# Shaping a nanobody against toluene-4-monooxygenase system protein D

The starting design is a 122-residue nanobody with no dependable predicted placement on its target, the bacterial toluene-4-monooxygenase system protein D. Nothing here was measured: every structure and outcome is a computed prediction.

Target sequence: MTLHAKYSGQNDPNEALHNNNVGPVVRAGDVAHAVVEAAEIDNPDKEIIVDDKLAYVRVMAEDELILKRETLEECLGRPFRMQDLEVNLSSFAGQIEMDSDRVRFYFKHHI

Starting nanobody: QVQLQESGGGSVQPGGSLTLSCAASGYTDGISFSGWFRQAPGKENEGVAAINLRTGEITYADSVKGRFTISRDNAKDTVYLRMNSLKPEDTAIYYCASLAEDRDTKVLRMYWGQGTQVTVSS

Here is the predicted structure of the unmutated complex.
Amino acid sequence: MTLHAKYSGQNDPNEALHNNNVGPVVRAGDVAHAVVEAAEIDNPDKEIIVDDKLAYVRVMAEDELILKRETLEECLGRPFRMQDLEVNLSSFAGQIEMDSDRVRFYFKHHI
Amino acid sequence: QVQLQESGGGSVQPGGSLTLSCAASGYTDGISFSGWFRQAPGKENEGVAAINLRTGEITYADSVKGRFTISRDNAKDTVYLRMNSLKPEDTAIYYCASLAEDRDTKVLRMYWGQGTQVTVSS
């Protein structure tokens, strides 16, 4: 199954310079696929940027990215706890707030 | 609640080396992820190196691969960033950060140190 999120500007050096992009870097696999799909579903007014680096997948949106446990579970097709995202998380951009129901990545000018 | 304290920052010439330390204290049982982030003037905060403490996986930003090494003391609660072959573009405030459970609410959130300045200039 290929990742279906919009893949914009992978050869554009200016894309790497967006200050407000936030989101997870997830180990490649079925959880990464679910993250890409859930990002589209849970953030319908956002452009979702996906950067596939073979061993991991970077998923980003400007200013804020929300992933809901319920949506991740639907996309994955099996029971999902937010701890399952946690063990697949390789890195991220922005600030994180995660509870049992969702994770929120968001931009903050000062740490 | 977790408290983080960085140390080891300073000024070096290009090509030099520094090692940063991050000591964690307080409620450290819930730490699941630790890493180093940096912010240069006029730029966004960026991840530099990270350890997923649940899996042991280590990740580096492309700009520091081969030059920086993140490691963790076997006693745990201290994370290091060894920085070699430093360049002027590495100049930034370096922050230690950990993803950890709040003891009371069980919400996982980021805890940040106060930062330590690294300056690379001739």

Residues are numbered sequentially along each chain, not by an antibody scheme. Each mutant is built on the current lead, the best design so far, and compared with it.

## Positions across the CDR loops

Carrying T59K, the nanobody is predicted to bind worse than the starting design. A small CDR2 hydroxyl side chain gives way to a long, positive one. Neither version settles on the target, so no contact explains the decline.

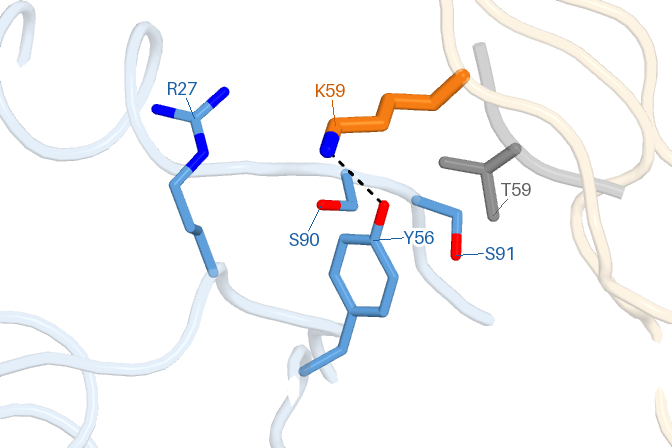
T59K near target R27, Y56, S90 and S91, with the old side chain gray, the new one orange and target residues blue. Only one of the repeated predictions is pictured each time, with dashes for its possible hydrogen bonds; some don't hold up in repeat predictions, and the text doesn't count them.

When N52L is introduced, predicted binding declines. Leucine is close to asparagine in size but removes a hydrogen-bonding amide from CDR2. The placement remains uncertain.

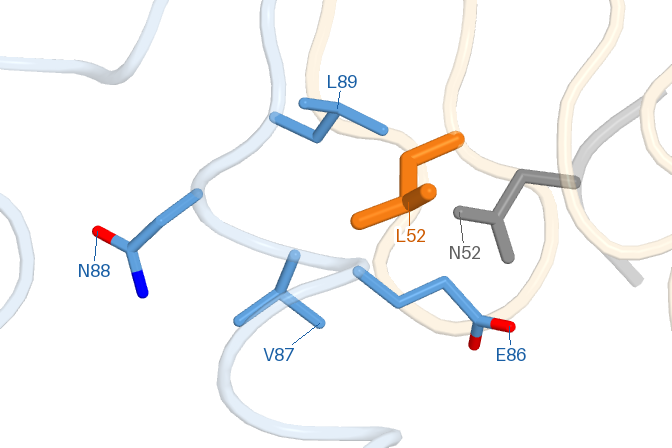
N52L near target E86, V87, N88 and L89.

F33Y+M110L is likely a setback. It adds a hydroxyl to a CDR1 ring and branches a greasy CDR3 side chain, without producing a clear interface.

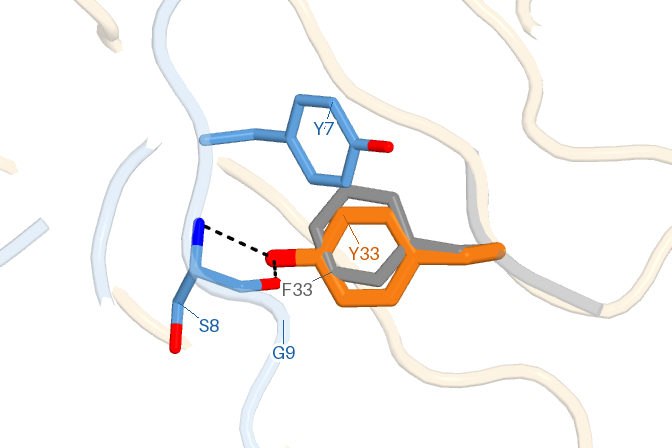
F33Y with target Y7, S8 and G9.

Relative to the current lead, V107R is predicted to bind worse. A long cation replaces a compact hydrophobic residue in CDR3, with no reliable contacts before or after.

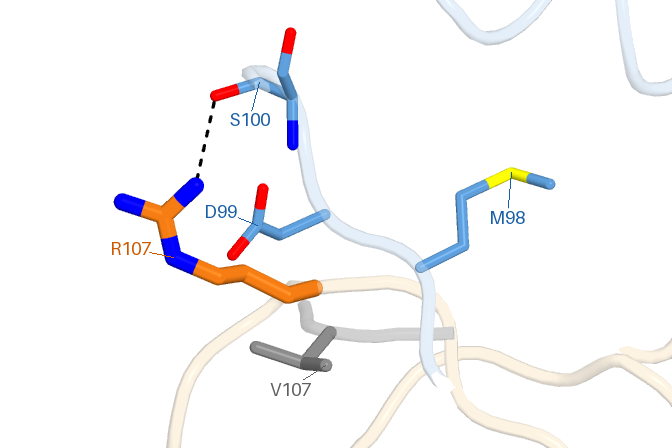
V107R near target M98, D99 and S100.

With F33W+E57V, the nanobody is expected to bind less well. The CDR1 ring grows and CDR2 loses an acid, but the model still cannot place the binder.

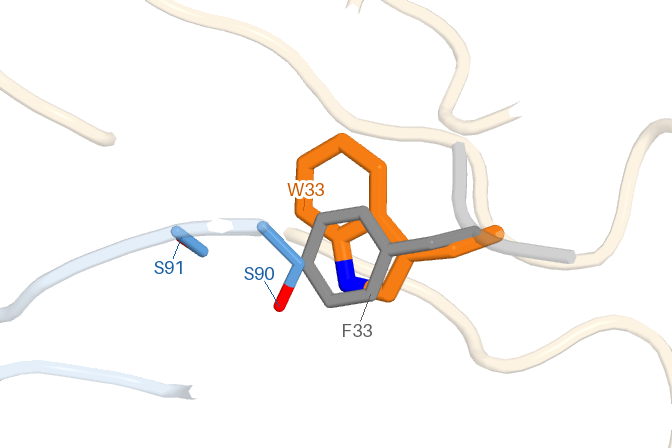
F33W with target S90 and S91.

Introducing R54H+E57S lowers predicted binding. Both CDR2 charges give way to shorter, largely neutral side chains. With the docking unresolved, the cause is too.

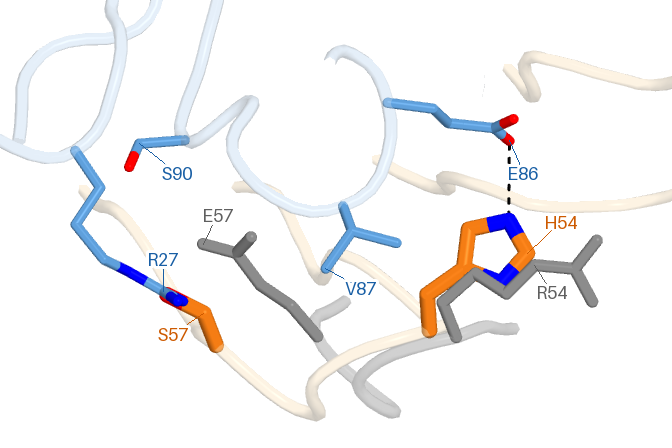
R54H+E57S near target R27, E86, V87 and S90.

## CDR3 and the neighboring CDR2 positions

L108K+M110N is likely a large improvement, and it becomes the current lead. Replacing these hydrophobic CDR3 residues with polar ones gives the nanobody a well-defined position on the target. Its K108 lies against target E86 and M98, forming a salt bridge with E86 and a main-chain hydrogen bond with M98. Its N110 rests against target F92, Q95 and I96 and hydrogen-bonds to the backbone of G94 and I96.

The chemistry appears to suit the site: lysine meets an acid on a helix, while a short amide satisfies backbone groups where a loop runs into a strand. Because the mutations arrive together, this mutant cannot divide the credit.

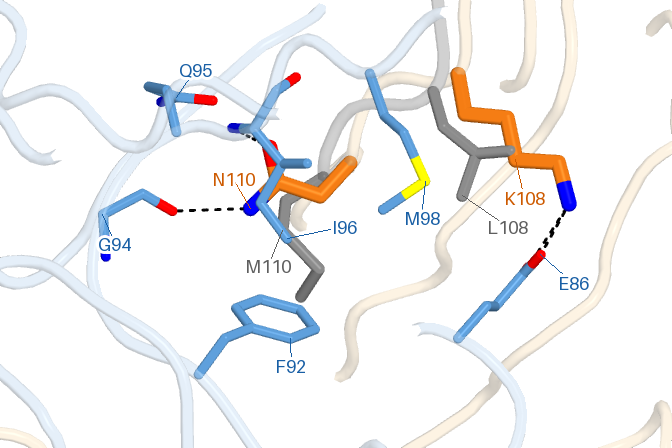
L108K+M110N with target E86, F92, G94, Q95, I96 and M98.

Relative to the new lead, T55S+L99D is predicted to bind far worse. In the lead, CDR2 residue T55 touches target V87, and CDR3 residue L99 sits against target E86 and I96. The mutant loses its defined placement. An aspartate beside an acid and a hydrophobic side chain is a plausible cause, though the pair does not isolate it.

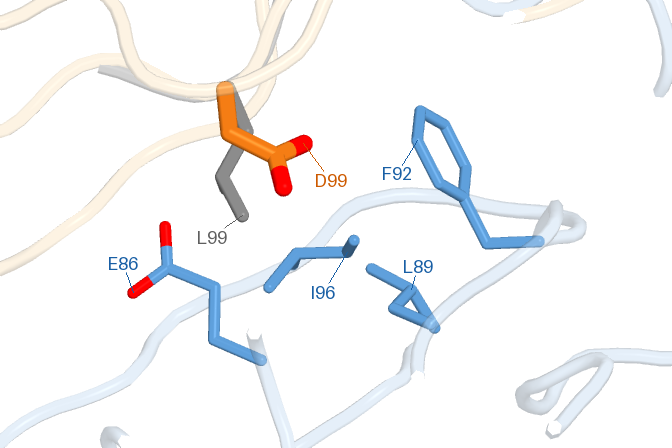
L99D with target E86, L89, F92 and I96.

Carrying N110E, the nanobody is expected to bind much worse. The asparagine's bonds to the backbone of target G94 and I96 disappear, along with any clear docking. Glutamate is longer, charged and unable to donate a side-chain hydrogen bond, so it probably cannot do the amide's job.

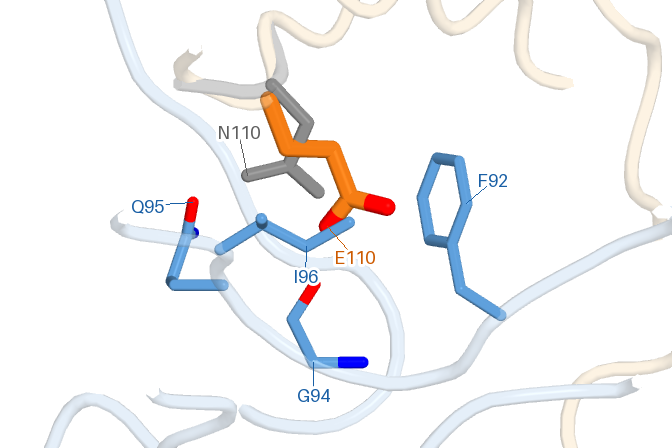
N110E with target F92, G94, Q95 and I96.

When T59Y+L99F is introduced, predicted binding falls sharply. The lead's T59 contacts target S90, and its L99 contacts E86 and I96. With aromatic rings at both positions, the model no longer finds a firm arrangement. Crowding at either could be responsible.

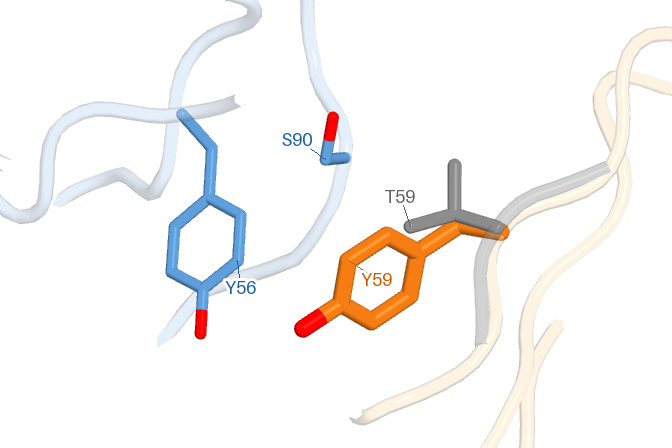
T59Y with target Y56 and S90.

T55S is likely an improvement, and it joins L108K+M110N in the current lead. Threonine sits against target V87, whereas serine, a methyl group smaller, only grazes it. Less contact does not itself explain a gain, although the trim may let CDR2 settle more comfortably by the helix. The result also points to L99D as the likely problem in T55S+L99D.

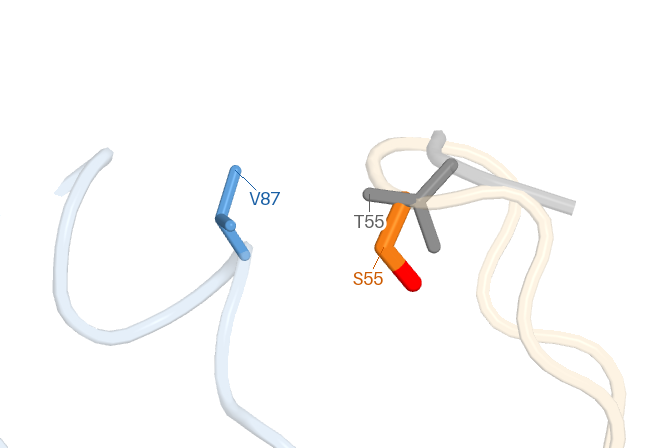
T55S beside target V87.

Relative to this lead, L99I is predicted to bind worse. The side chain keeps target I96 but exchanges E86 for F92, and the binder's N110 gains a hydrogen bond to target Q95. That addition evidently does not compensate. Isoleucine branches nearer the backbone, which suggests that shape matters here as well as hydrophobicity.

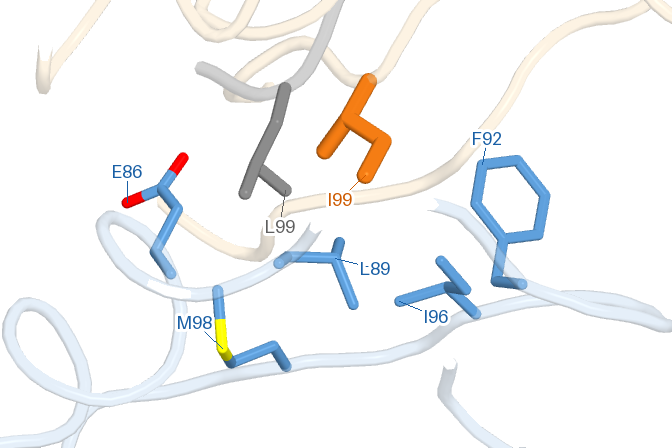
L99I with target E86, L89, F92, I96 and M98.

## Charged side chains in CDR3 and CDR2

With R109Y, the nanobody is expected to bind far worse. The CDR3 arginine lies along target E97, on a strand, and forms a salt bridge with it. Tyrosine still touches E97 but has no charge to offer, so the missing ion pair probably contributes to the drop.

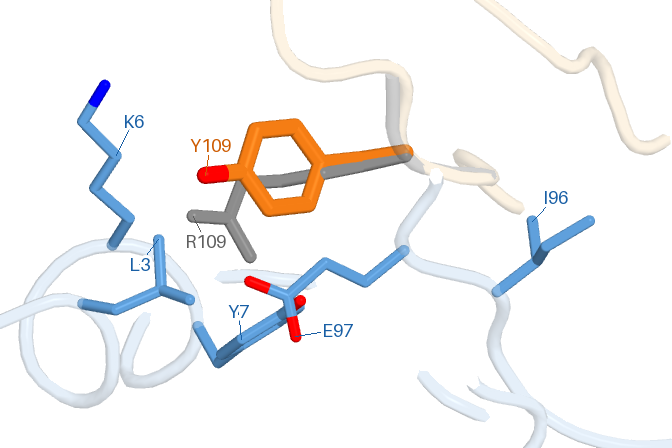
R109Y with target L3, K6, Y7, I96 and E97.

Introducing R54Y+E57V weakens predicted binding. The binder's R54 spans Q83, E86 and V87 on the target helix and pairs with the charge of E86, while tyrosine keeps only a contact with E86. The binder's E57 forms a salt bridge with target R27, which valine merely brushes. Nearby, binder T59 loses its contact with target Y56. Removing complementary charges is a reasonable explanation, but neither mutation can be singled out.

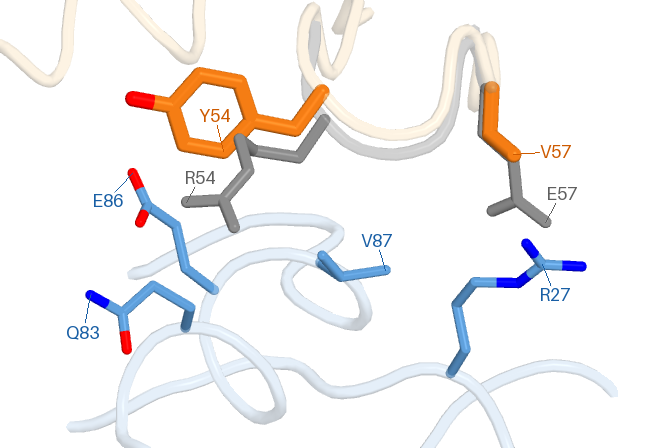
R54Y+E57V with target R27, Q83, E86 and V87.

## The surface around target F92

N110M is likely a major setback. Restoring the original methionine keeps contact with target F92 and I96, and the main chain hydrogen-bonds to I96. However, the Q95 contact and the amide's bonds to the G94 and I96 backbone are gone. The whole nanobody shifts, with F33 leaving target L89 and R54 losing its packing against Q83 and E86. Together with N110E, this suggests that asparagine helps hold the entire binder in register.

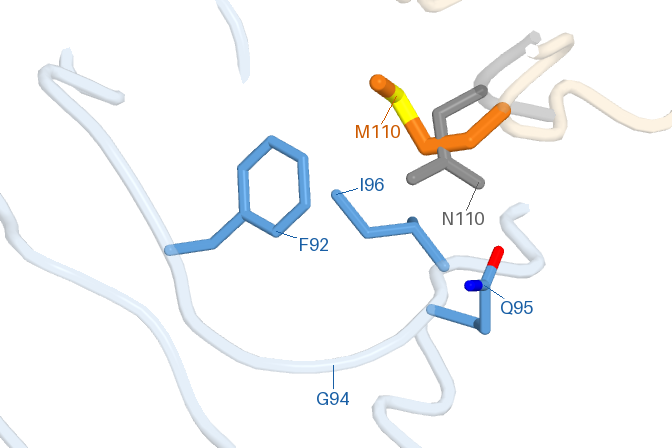
N110M with target F92, G94, Q95 and I96.

Relative to the current lead, F33V is predicted to bind much worse. The CDR1 phenylalanine covers target L89, S90, S91 and F92, and with valine the nanobody has no dependable placement. Valine is hydrophobic too, but probably too small to span that stretch.

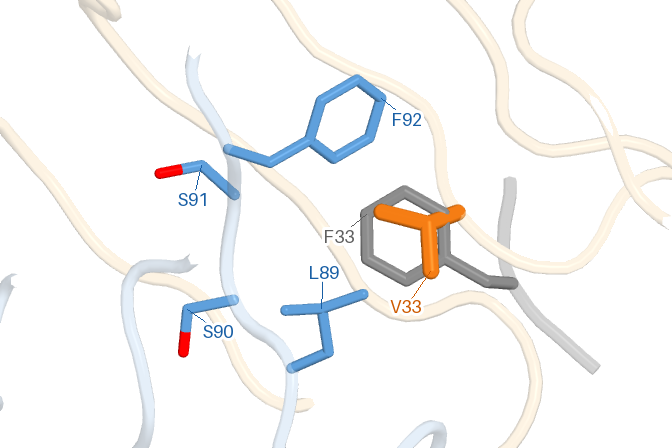
F33V with target L89, S90, S91 and F92.

Carrying E57V+N110M, the nanobody is expected to bind far worse. V57 rests against target R27 without the salt bridge. M110 touches target F92 and makes a main-chain bond to I96, but again lacks the amide's hydrogen bonds. N110M alone causes a large predicted loss, so the valine's share is unclear.

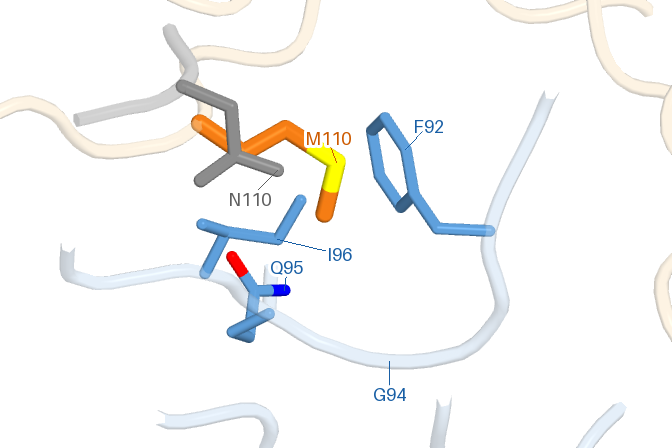
N110M, from the double mutant, with target F92, G94, Q95 and I96.

When R109H is introduced, predicted binding declines. Histidine, shorter and mostly uncharged, stays against target E97 but loses the salt bridge, and binder R54 slips off target Q83. As with tyrosine, touching the acid seems no substitute for pairing with it. The contacts do not explain why histidine costs less.

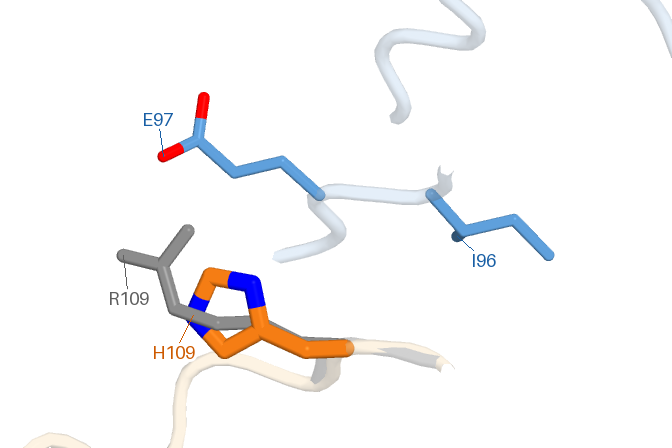
R109H with target I96 and E97.

## The assembled interface

The best design carries T55S+L108K+M110N. It has a confidently modelled interface and is predicted to bind far better than the starting nanobody.

Final nanobody: QVQLQESGGGSVQPGGSLTLSCAASGYTDGISFSGWFRQAPGKENEGVAAINLRSGEITYADSVKGRFTISRDNAKDTVYLRMNSLKPEDTAIYYCASLAEDRDTKVKRNYWGQGTQVTVSS

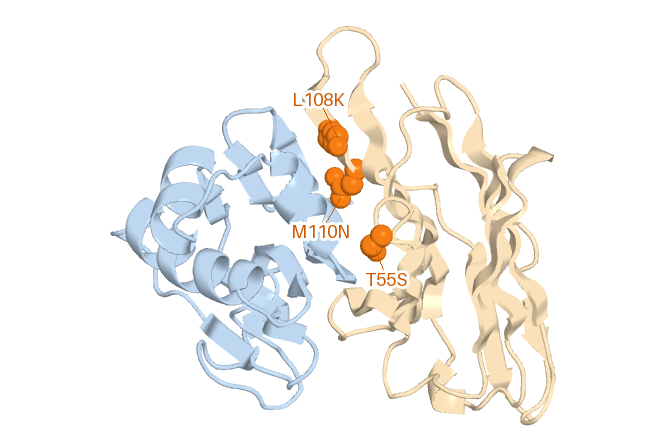
The final complex, with the target pale blue, the nanobody pale orange and the side chains changed by T55S+L108K+M110N as orange spheres.

The predictions favor a binder that covers the hydrophobic surface around target F92. The nanobody does this with an aromatic ring at 33 and framework residues F37 and W112, with leucine at 99 against neighboring I96. Beside that patch, the backbone of target G94 and I96 appears to want a short amide, making asparagine at binder position 110 the best-supported polar choice.

Around this center, the predictions favor matched charges: binder R109 for target E97, R54 and K108 for target E86, and E57 for target R27. Only the R109 pairing is probed by single mutations in the docked design. In CDR2, N52 hydrogen-bonds to the backbone of target E86 and L89, and serine is preferred to threonine at 55.

The changes to avoid, by these predictions, are replacing the amide at 110, shrinking the ring at 33 and removing the charge at 109. Position 99 seems to tolerate little, since even isoleucine is disfavored, and an acid or an aromatic ring there appears only in mutants predicted to bind far worse.